The target was a mobilization protein from the Terrabacteria group.

Target sequence: MDQGRSQDNKGLENERRINHLVNLVERSTRTERHLEEHSDISSSENIEHAKQVQRERKDQIENLKNIIAYGDNNSKEKHMKNTEKRFLYAEGYLNNNAHRMDNETFKNAKEKQEHRKEQLDSYR

Starting antibody Fv: VH: QVQLVQSGAEVKKPGASVKVSCKASGYTRTLNAIHWVRQAPGQGLEWVGWILPNFELIVYAQKFRGRVTMTRDTSISTAYMELSRLRSDDTAVYYCARMLYIDGRLAFALDPWGRGTLVTVSS VL: QAVLTQPPSVSGAPGQRVTISCTGSSSNIGGYHAVHWYQQLPGTAPKLLIYENNKRPSGVPDRFSGSKSGTSASLAITGLQAEDEADYYCQSTGSGGTHTVFGGGTQLTVL

All structures and binding changes described here were computed, and none was measured.

Round 1 tried LC Gly30→Asp, and predicted binding stayed about the same (LC and HC are the light and heavy chains, each numbered sequentially). This CDR-L1 glycine had no consistent contact with the target, so there was little to lose. The variant could not be placed reliably, leaving the role of the new charge unknown. The starting design remained the running best.

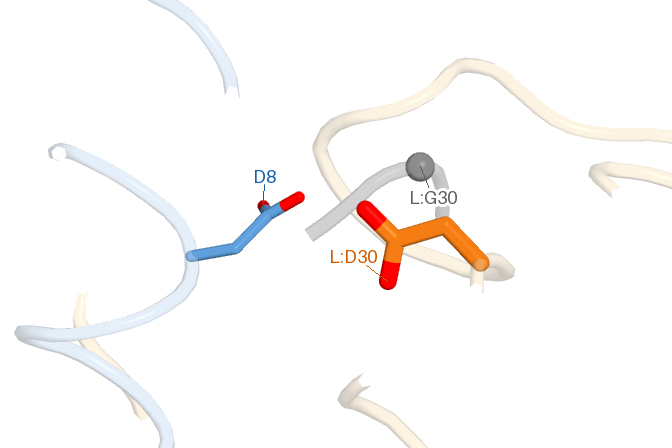
LC Gly30→Asp with target Asp8, showing the old side chain in gray, the new one in orange and the target in blue. In every panel, a dashed line is a polar contact in that particular model; the description keeps to bonds found in a majority of the models.

Round 2 combined HC Phe108→Thr/LC Gly30→Ala, with no clear predicted gain or loss. In CDR-H3, the phenylalanine had rested against target Glu15 and Ile18, whereas the smaller threonine reached only Glu15. The alanine found no lasting partner. As the pose shifted, HC Trp50 and Leu52 gained hydrophobic contacts while HC Leu106 and CDR-L1 lost some, so the changes may have offset one another. Neither substitution was kept.

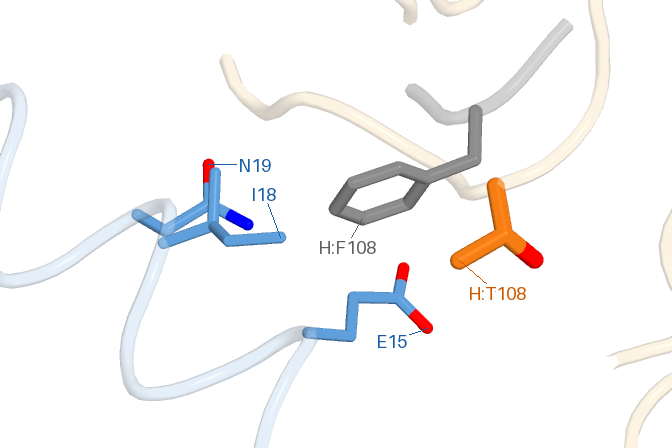
HC Phe108→Thr with target Glu15, Ile18 and Asn19.

In round 3, HC Leu57→Met/LC Gly31→Lys was predicted to bind about as well as the running best. The flexible methionine in CDR-H2 retained the leucine's contact with target Ile68 and added Lys65, but LC Thr98 lost touch with target Asn14. The new lysine only grazed target Asp8, with no salt bridge despite their opposite charges. The pair was dropped.

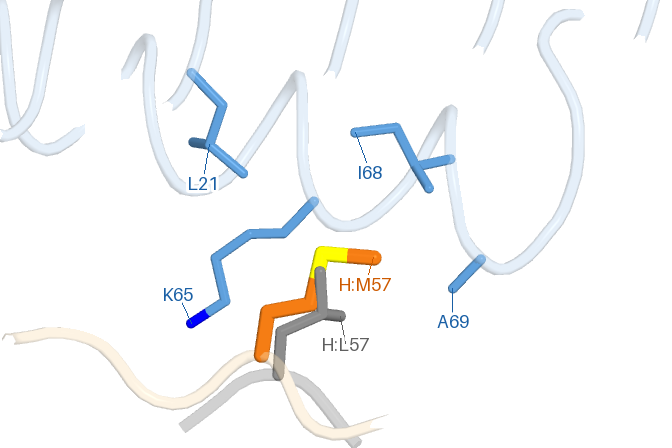
HC Leu57→Met with target Leu21, Lys65, Ile68 and Ala69.

Round 4, HC Thr30→Tyr/HC Phe55→Trp, left predicted binding essentially unchanged. The CDR-H1 tyrosine reached target Glu26, where threonine had made no regular contact. In CDR-H2, the phenylalanine had covered target Leu21, Val22 and Val25, while tryptophan lay against Val25, Ile61 and Lys65 and preserved the backbone hydrogen bond to Lys65. The larger ring seemed to trade one patch for another, and the running best stood.

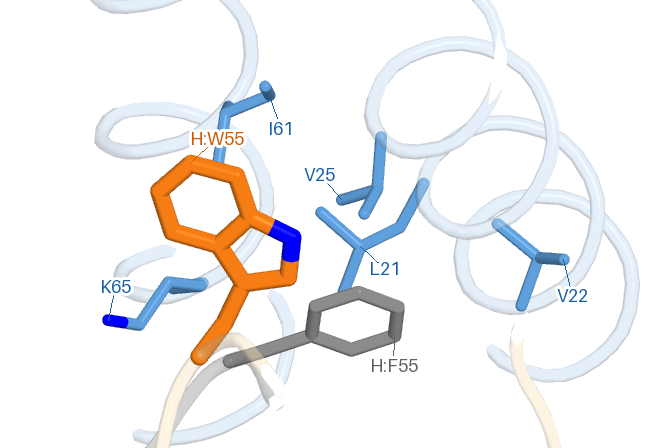
HC Phe55→Trp with target Leu21, Val22, Val25, Ile61 and Lys65.

LC Gly31→Tyr, in round 5, gave neither a better nor a poorer predicted binder and was set aside. The glycine had only brushed target Asp8 and Leu12. Without a dependable model of the variant, it was unclear whether the ring found any surface to cover.

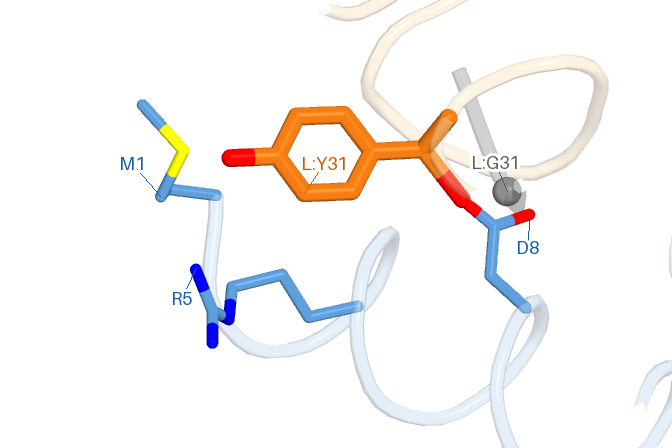
LC Gly31→Tyr with target Met1, Arg5 and Asp8.

Round 6 tested HC Tyr101→Phe, and predicted binding held level. This CDR-H3 tyrosine had made only marginal contact with target Glu26, which suggested that its hydroxyl contributed little at this stage. The variant's pose was uncertain, and tyrosine stayed.

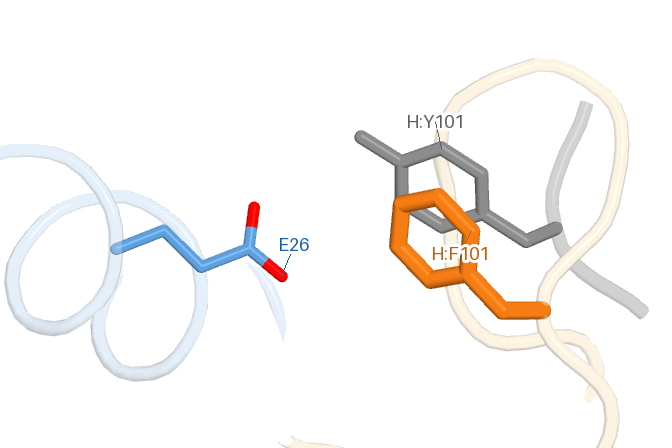
HC Tyr101→Phe with target Glu26.

Round 7 brought LC Gly97→Ser, which made no appreciable difference to predicted binding. The CDR-L3 glycine had sat lightly against target Gly11, Asn14, Glu15 and Ile18. Serine made a backbone hydrogen bond to target Asn14, but the pose moved. LC His33 lost its hydrogen bond to target Glu15 and its contact with Leu12, and HC Leu106 left target Val22. One polar interaction had apparently replaced another, and the glycine was retained.

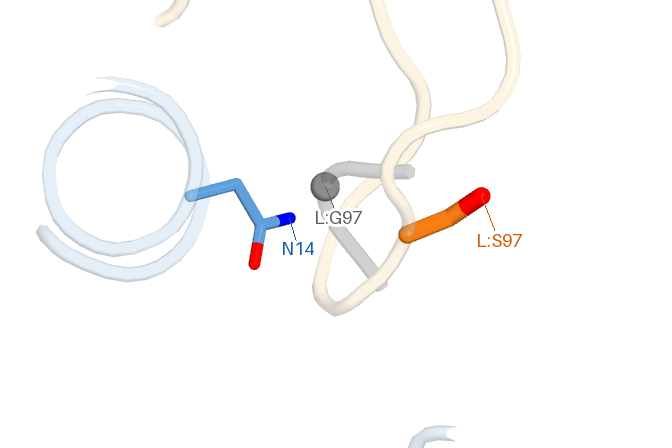
LC Gly97→Ser with target Asn14, the old binder overlaid on the new pose.

With LC Tyr32→Leu in round 8, the design was predicted to bind much as before. The CDR-L1 tyrosine had leaned on target Leu12. Leucine could in principle offer similar hydrophobic contact, but the model was too uncertain to show it. The substitution was not adopted.

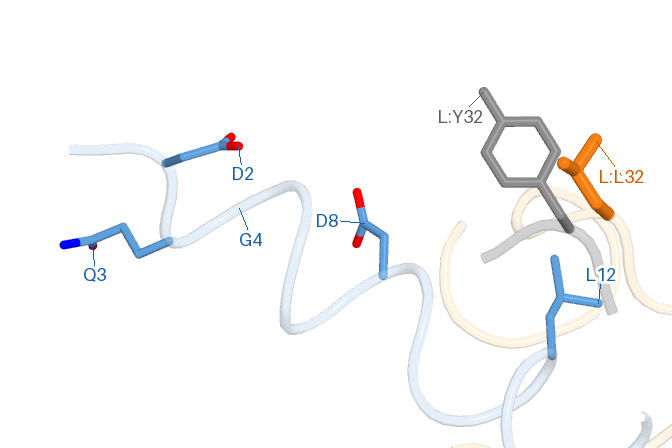
LC Tyr32→Leu with target residues including Asp8 and Leu12.

Round 9 paired HC Thr30→Arg/LC Tyr32→His and produced a comparable predicted binder. Histidine preserved the tyrosine's contact with target Leu12. The new arginine hardly reached target Glu26, and neighboring HC Arg29 lost its salt bridge to that residue, so the extra positive charge brought no extra ion pair. Both substitutions were discarded.

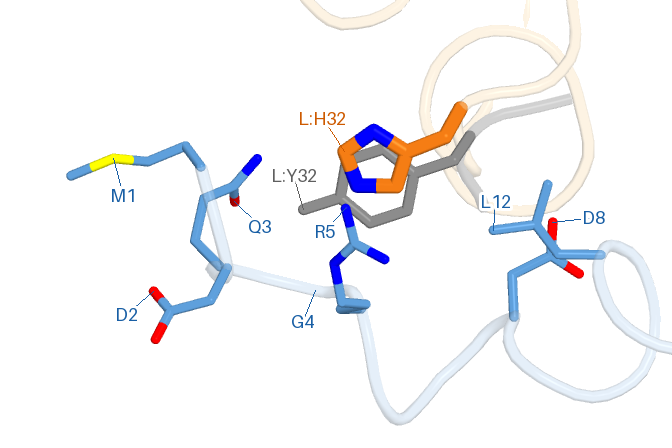
LC Tyr32→His with target Met1 through Arg5, Asp8 and Leu12.

In round 10, LC Thr93→Arg was predicted to diminish binding and was rejected. The CDR-L3 threonine had hydrogen-bonded to target Glu15. Arginine might look like a natural partner for glutamate, but it is far longer and may not have fitted where a short hydroxyl side chain already reached. That remained an inference, since the variant had no trustworthy pose.

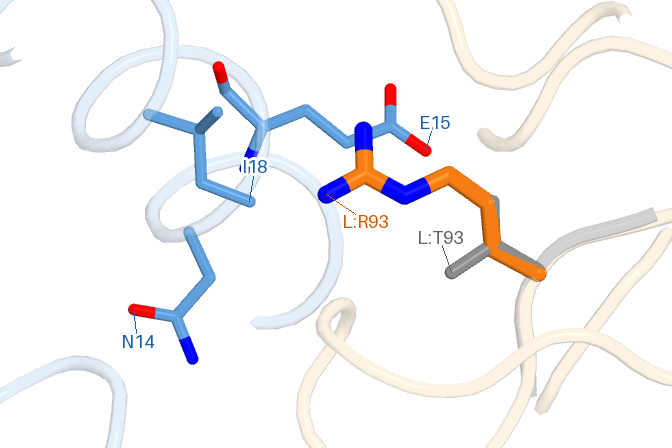
LC Thr93→Arg overlaid on the earlier design's pose, with target Asn14, Glu15 and Ile18.

Round 11 introduced HC Phe55→Val/LC Gly30→Ala, and predicted binding was stronger. Valine gave up the ring's contact with target Val22 but kept Leu21, Val25 and the backbone hydrogen bond to Lys65. The alanine again had no persistent contact. In the shifted pose, HC Trp50 reached target Ile68, HC Met99 met target Ile18, and HC Phe108 made a backbone hydrogen bond to target Glu15, although HC Leu106 and LC His33 lost some packing. A smaller CDR-H2 side chain may have let the antibody settle differently against the helices, but neither substitution was tested alone. Both went into the new running best.

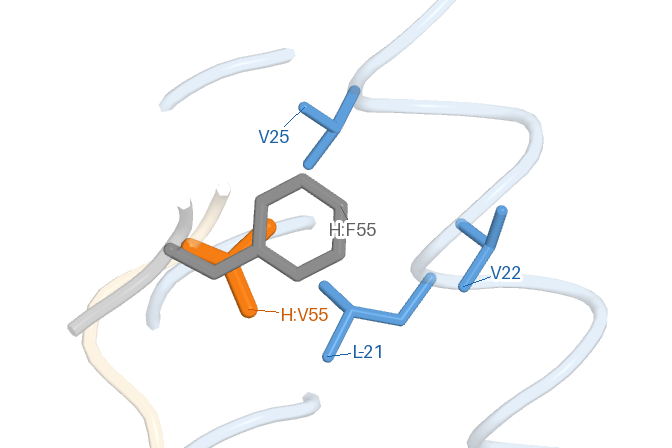
HC Phe55→Val with target Leu21, Val22 and Val25.

LC Tyr32→Gly followed in round 12 and gave a further predicted gain. By then the tyrosine lay against target Asn9, whereas glycine only skimmed target Leu12. The pose moved again, and two neighbors engaged target Asp8: LC Gly31 through a hydrogen bond between backbones, and LC His33 through a hydrogen bond of its own. HC Leu106 recovered target Val22, while HC Trp50, Leu57 and Met99 gave up some packing. Removing the ring probably gave CDR-L1 the room or flexibility to approach the target loop. This became the running best.

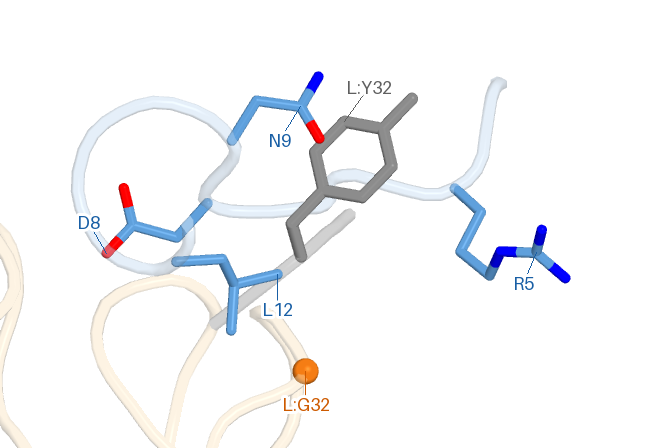
LC Tyr32→Gly with target Arg5, Asp8, Asn9 and Leu12.

Round 13 tried HC Leu106→Asn, with little effect on predicted binding. Both side chains at this CDR-H3 position touched target Val22, but the leucine's backbone hydrogen bond to target Asn19 gave way to a hydrogen bond from asparagine to target Asn23. The exchange looked roughly even, plausibly because this stretch of helix mixes polar and nonpolar groups. Leucine was kept.

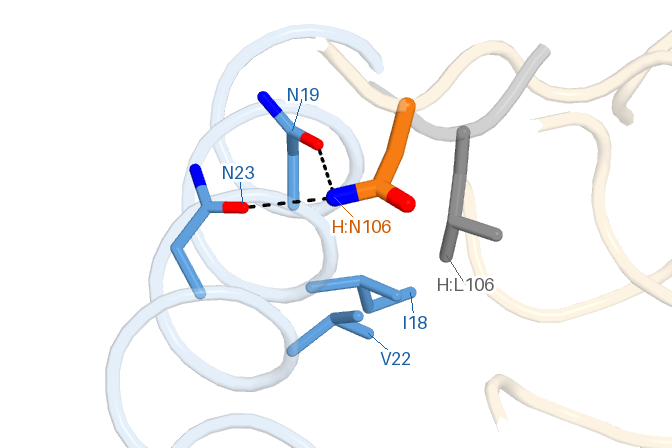
HC Leu106→Asn with target Ile18, Asn19, Val22 and Asn23.

Round 14, LC Gly97→Leu, yielded a far poorer predicted binder. Glycine had fitted close to target Asp8, Gly11, Asn14, Glu15 and Ile18 while touching each only lightly. With leucine the pose changed, and the new side chain made just glancing contact with target Asn14, Ile67 and Ile68. LC Thr98 gained target Ile68, but HC Leu52, Val55 and Leu106 lost target Leu21, Lys65 and Val22, respectively. Since serine had been tolerated earlier, the likely problem was bulk that displaced the antibody. The running best kept its glycine.

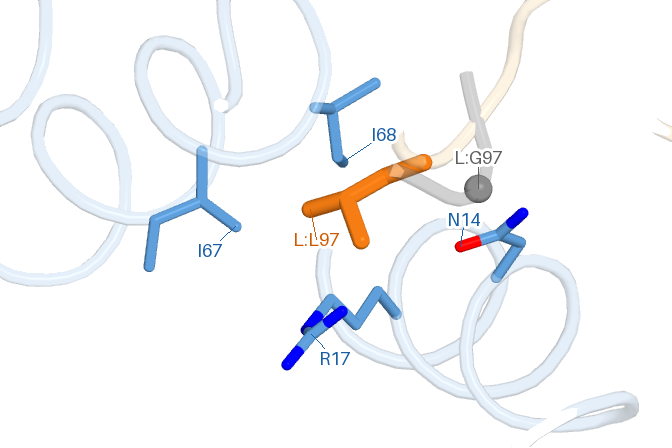
LC Gly97→Leu with target Asn14, Arg17, Ile67 and Ile68, the old binder overlaid on the new pose.

In round 15, HC Leu31→Ile/LC Thr98→Ile left predicted binding about where it was. In CDR-H1, isoleucine lost the contact that leucine had made with target Glu26. In CDR-L3, isoleucine pressed against target Asn14, which threonine had only brushed. These changes may have cancelled, or both may have been minor, and neither was carried forward.

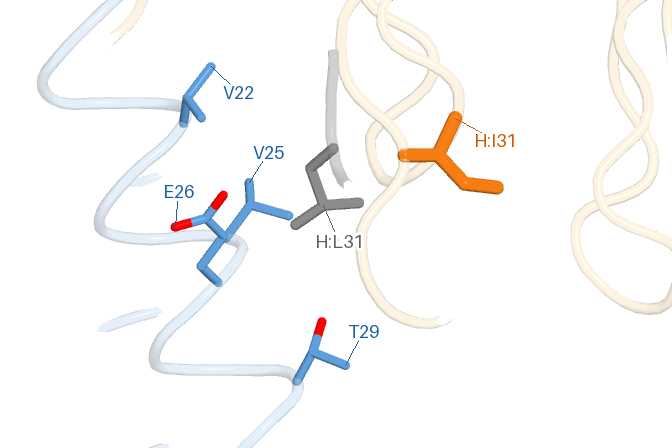
HC Leu31→Ile with target Val22, Val25, Glu26 and Thr29.

Round 16 tested HC Tyr101→Leu/HC Phe108→His, and the variant was predicted to bind worse. The tyrosine had by now settled against target Val22, a contact leucine did not maintain. Histidine still met target Glu15 and Ile18, though its more polar ring may have suited the isoleucine less well than phenylalanine did. HC Leu57 gained target Lys65, evidently without making up the difference. Either CDR-H3 substitution could have caused the loss, and both were rejected.

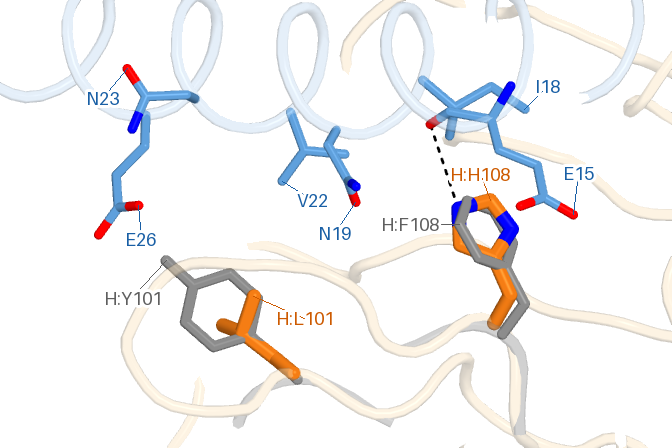
HC Tyr101→Leu/HC Phe108→His with target Glu15, Ile18, Asn19, Val22, Asn23 and Glu26.

In round 17, HC Leu31→Val/HC Ala33→Ile was predicted to boost binding. The leucine had contacted only target Glu26, while valine lay against Val22, Val25 and Glu26. Isoleucine reached target Val22 from a position where alanine had had no stable partner. Elsewhere, HC Trp50, Leu57 and Leu106 picked up target Ile68, Lys65 and Ile18, respectively. Together, the two branched side chains appeared to fit CDR-H1 more closely to the hydrophobic face of the helix, though their separate contributions were not resolved. Both were kept.

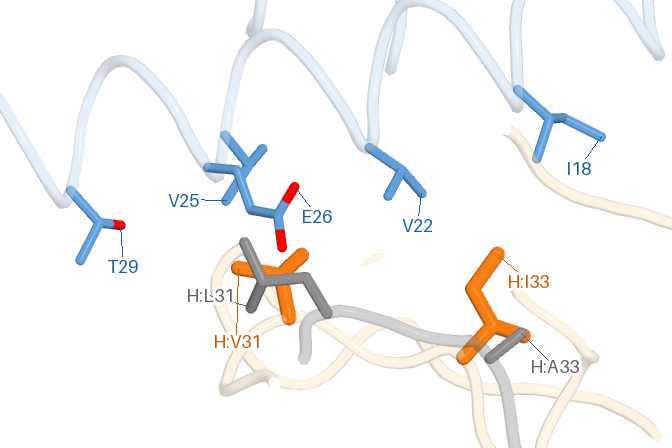
HC Leu31→Val/HC Ala33→Ile with target Ile18, Val22, Val25, Glu26 and Thr29.

The best design overall therefore carried HC Leu31→Val/HC Ala33→Ile/HC Phe55→Val/LC Gly30→Ala/LC Tyr32→Gly. Its predicted binding was far stronger than that of the starting design, with moderate confidence in the modelled interface.

Final sequence: VH: QVQLVQSGAEVKKPGASVKVSCKASGYTRTVNIIHWVRQAPGQGLEWVGWILPNVELIVYAQKFRGRVTMTRDTSISTAYMELSRLRSDDTAVYYCARMLYIDGRLAFALDPWGRGTLVTVSS VL: QAVLTQPPSVSGAPGQRVTISCTGSSSNIAGGHAVHWYQQLPGTAPKLLIYENNKRPSGVPDRFSGSKSGTSASLAITGLQAEDEADYYCQSTGSGGTHTVFGGGTQLTVL

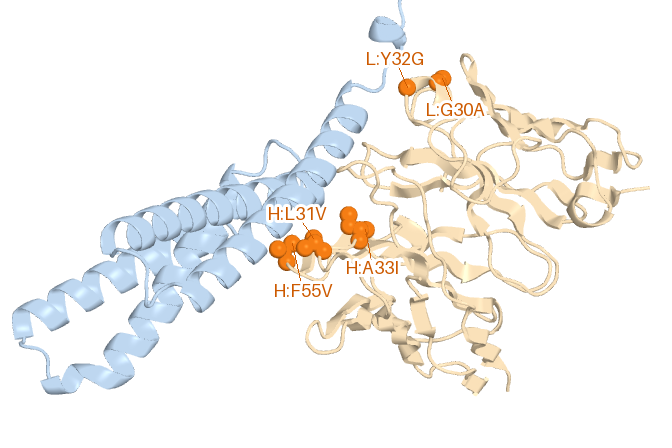
The whole final complex, with the target in pale blue, the binder in pale orange and the side chains that differ from the start as orange spheres.

Overall, the predictions favored hydrophobic coverage of the helical surface formed by target Ile18, Leu21, Val22 and Val25, extending to Lys65 and Ile68. Aliphatic side chains at HC 31, 33, 52, 55, 57 and 106 supplied much of it, alongside the rings of HC Trp50, Tyr101 and Phe108. Fit seemed to matter more than size, since valine at HC 55 was part of a predicted gain and tryptophan was not. Around this patch, HC Arg29 formed a salt bridge with target Glu26, HC Tyr101 hydrogen-bonded to target Asn23, and HC Val55 and Leu106 made backbone hydrogen bonds to target Lys65 and Asn19.

On the light chain, the predictions favored small residues and close hydrogen bonding. That meant glycine at LC 32, with LC Gly31 and His33 engaging target Asp8, LC His33 and Thr93 holding target Glu15, and the LC Gly96 backbone meeting target Asn14. They argued most strongly against a bulky side chain at LC 97, and also against arginine at LC 93 and the combination of leucine at HC 101 with histidine at HC 108. Variants with added charges in CDR-L1 or CDR-H1 brought no predicted benefit.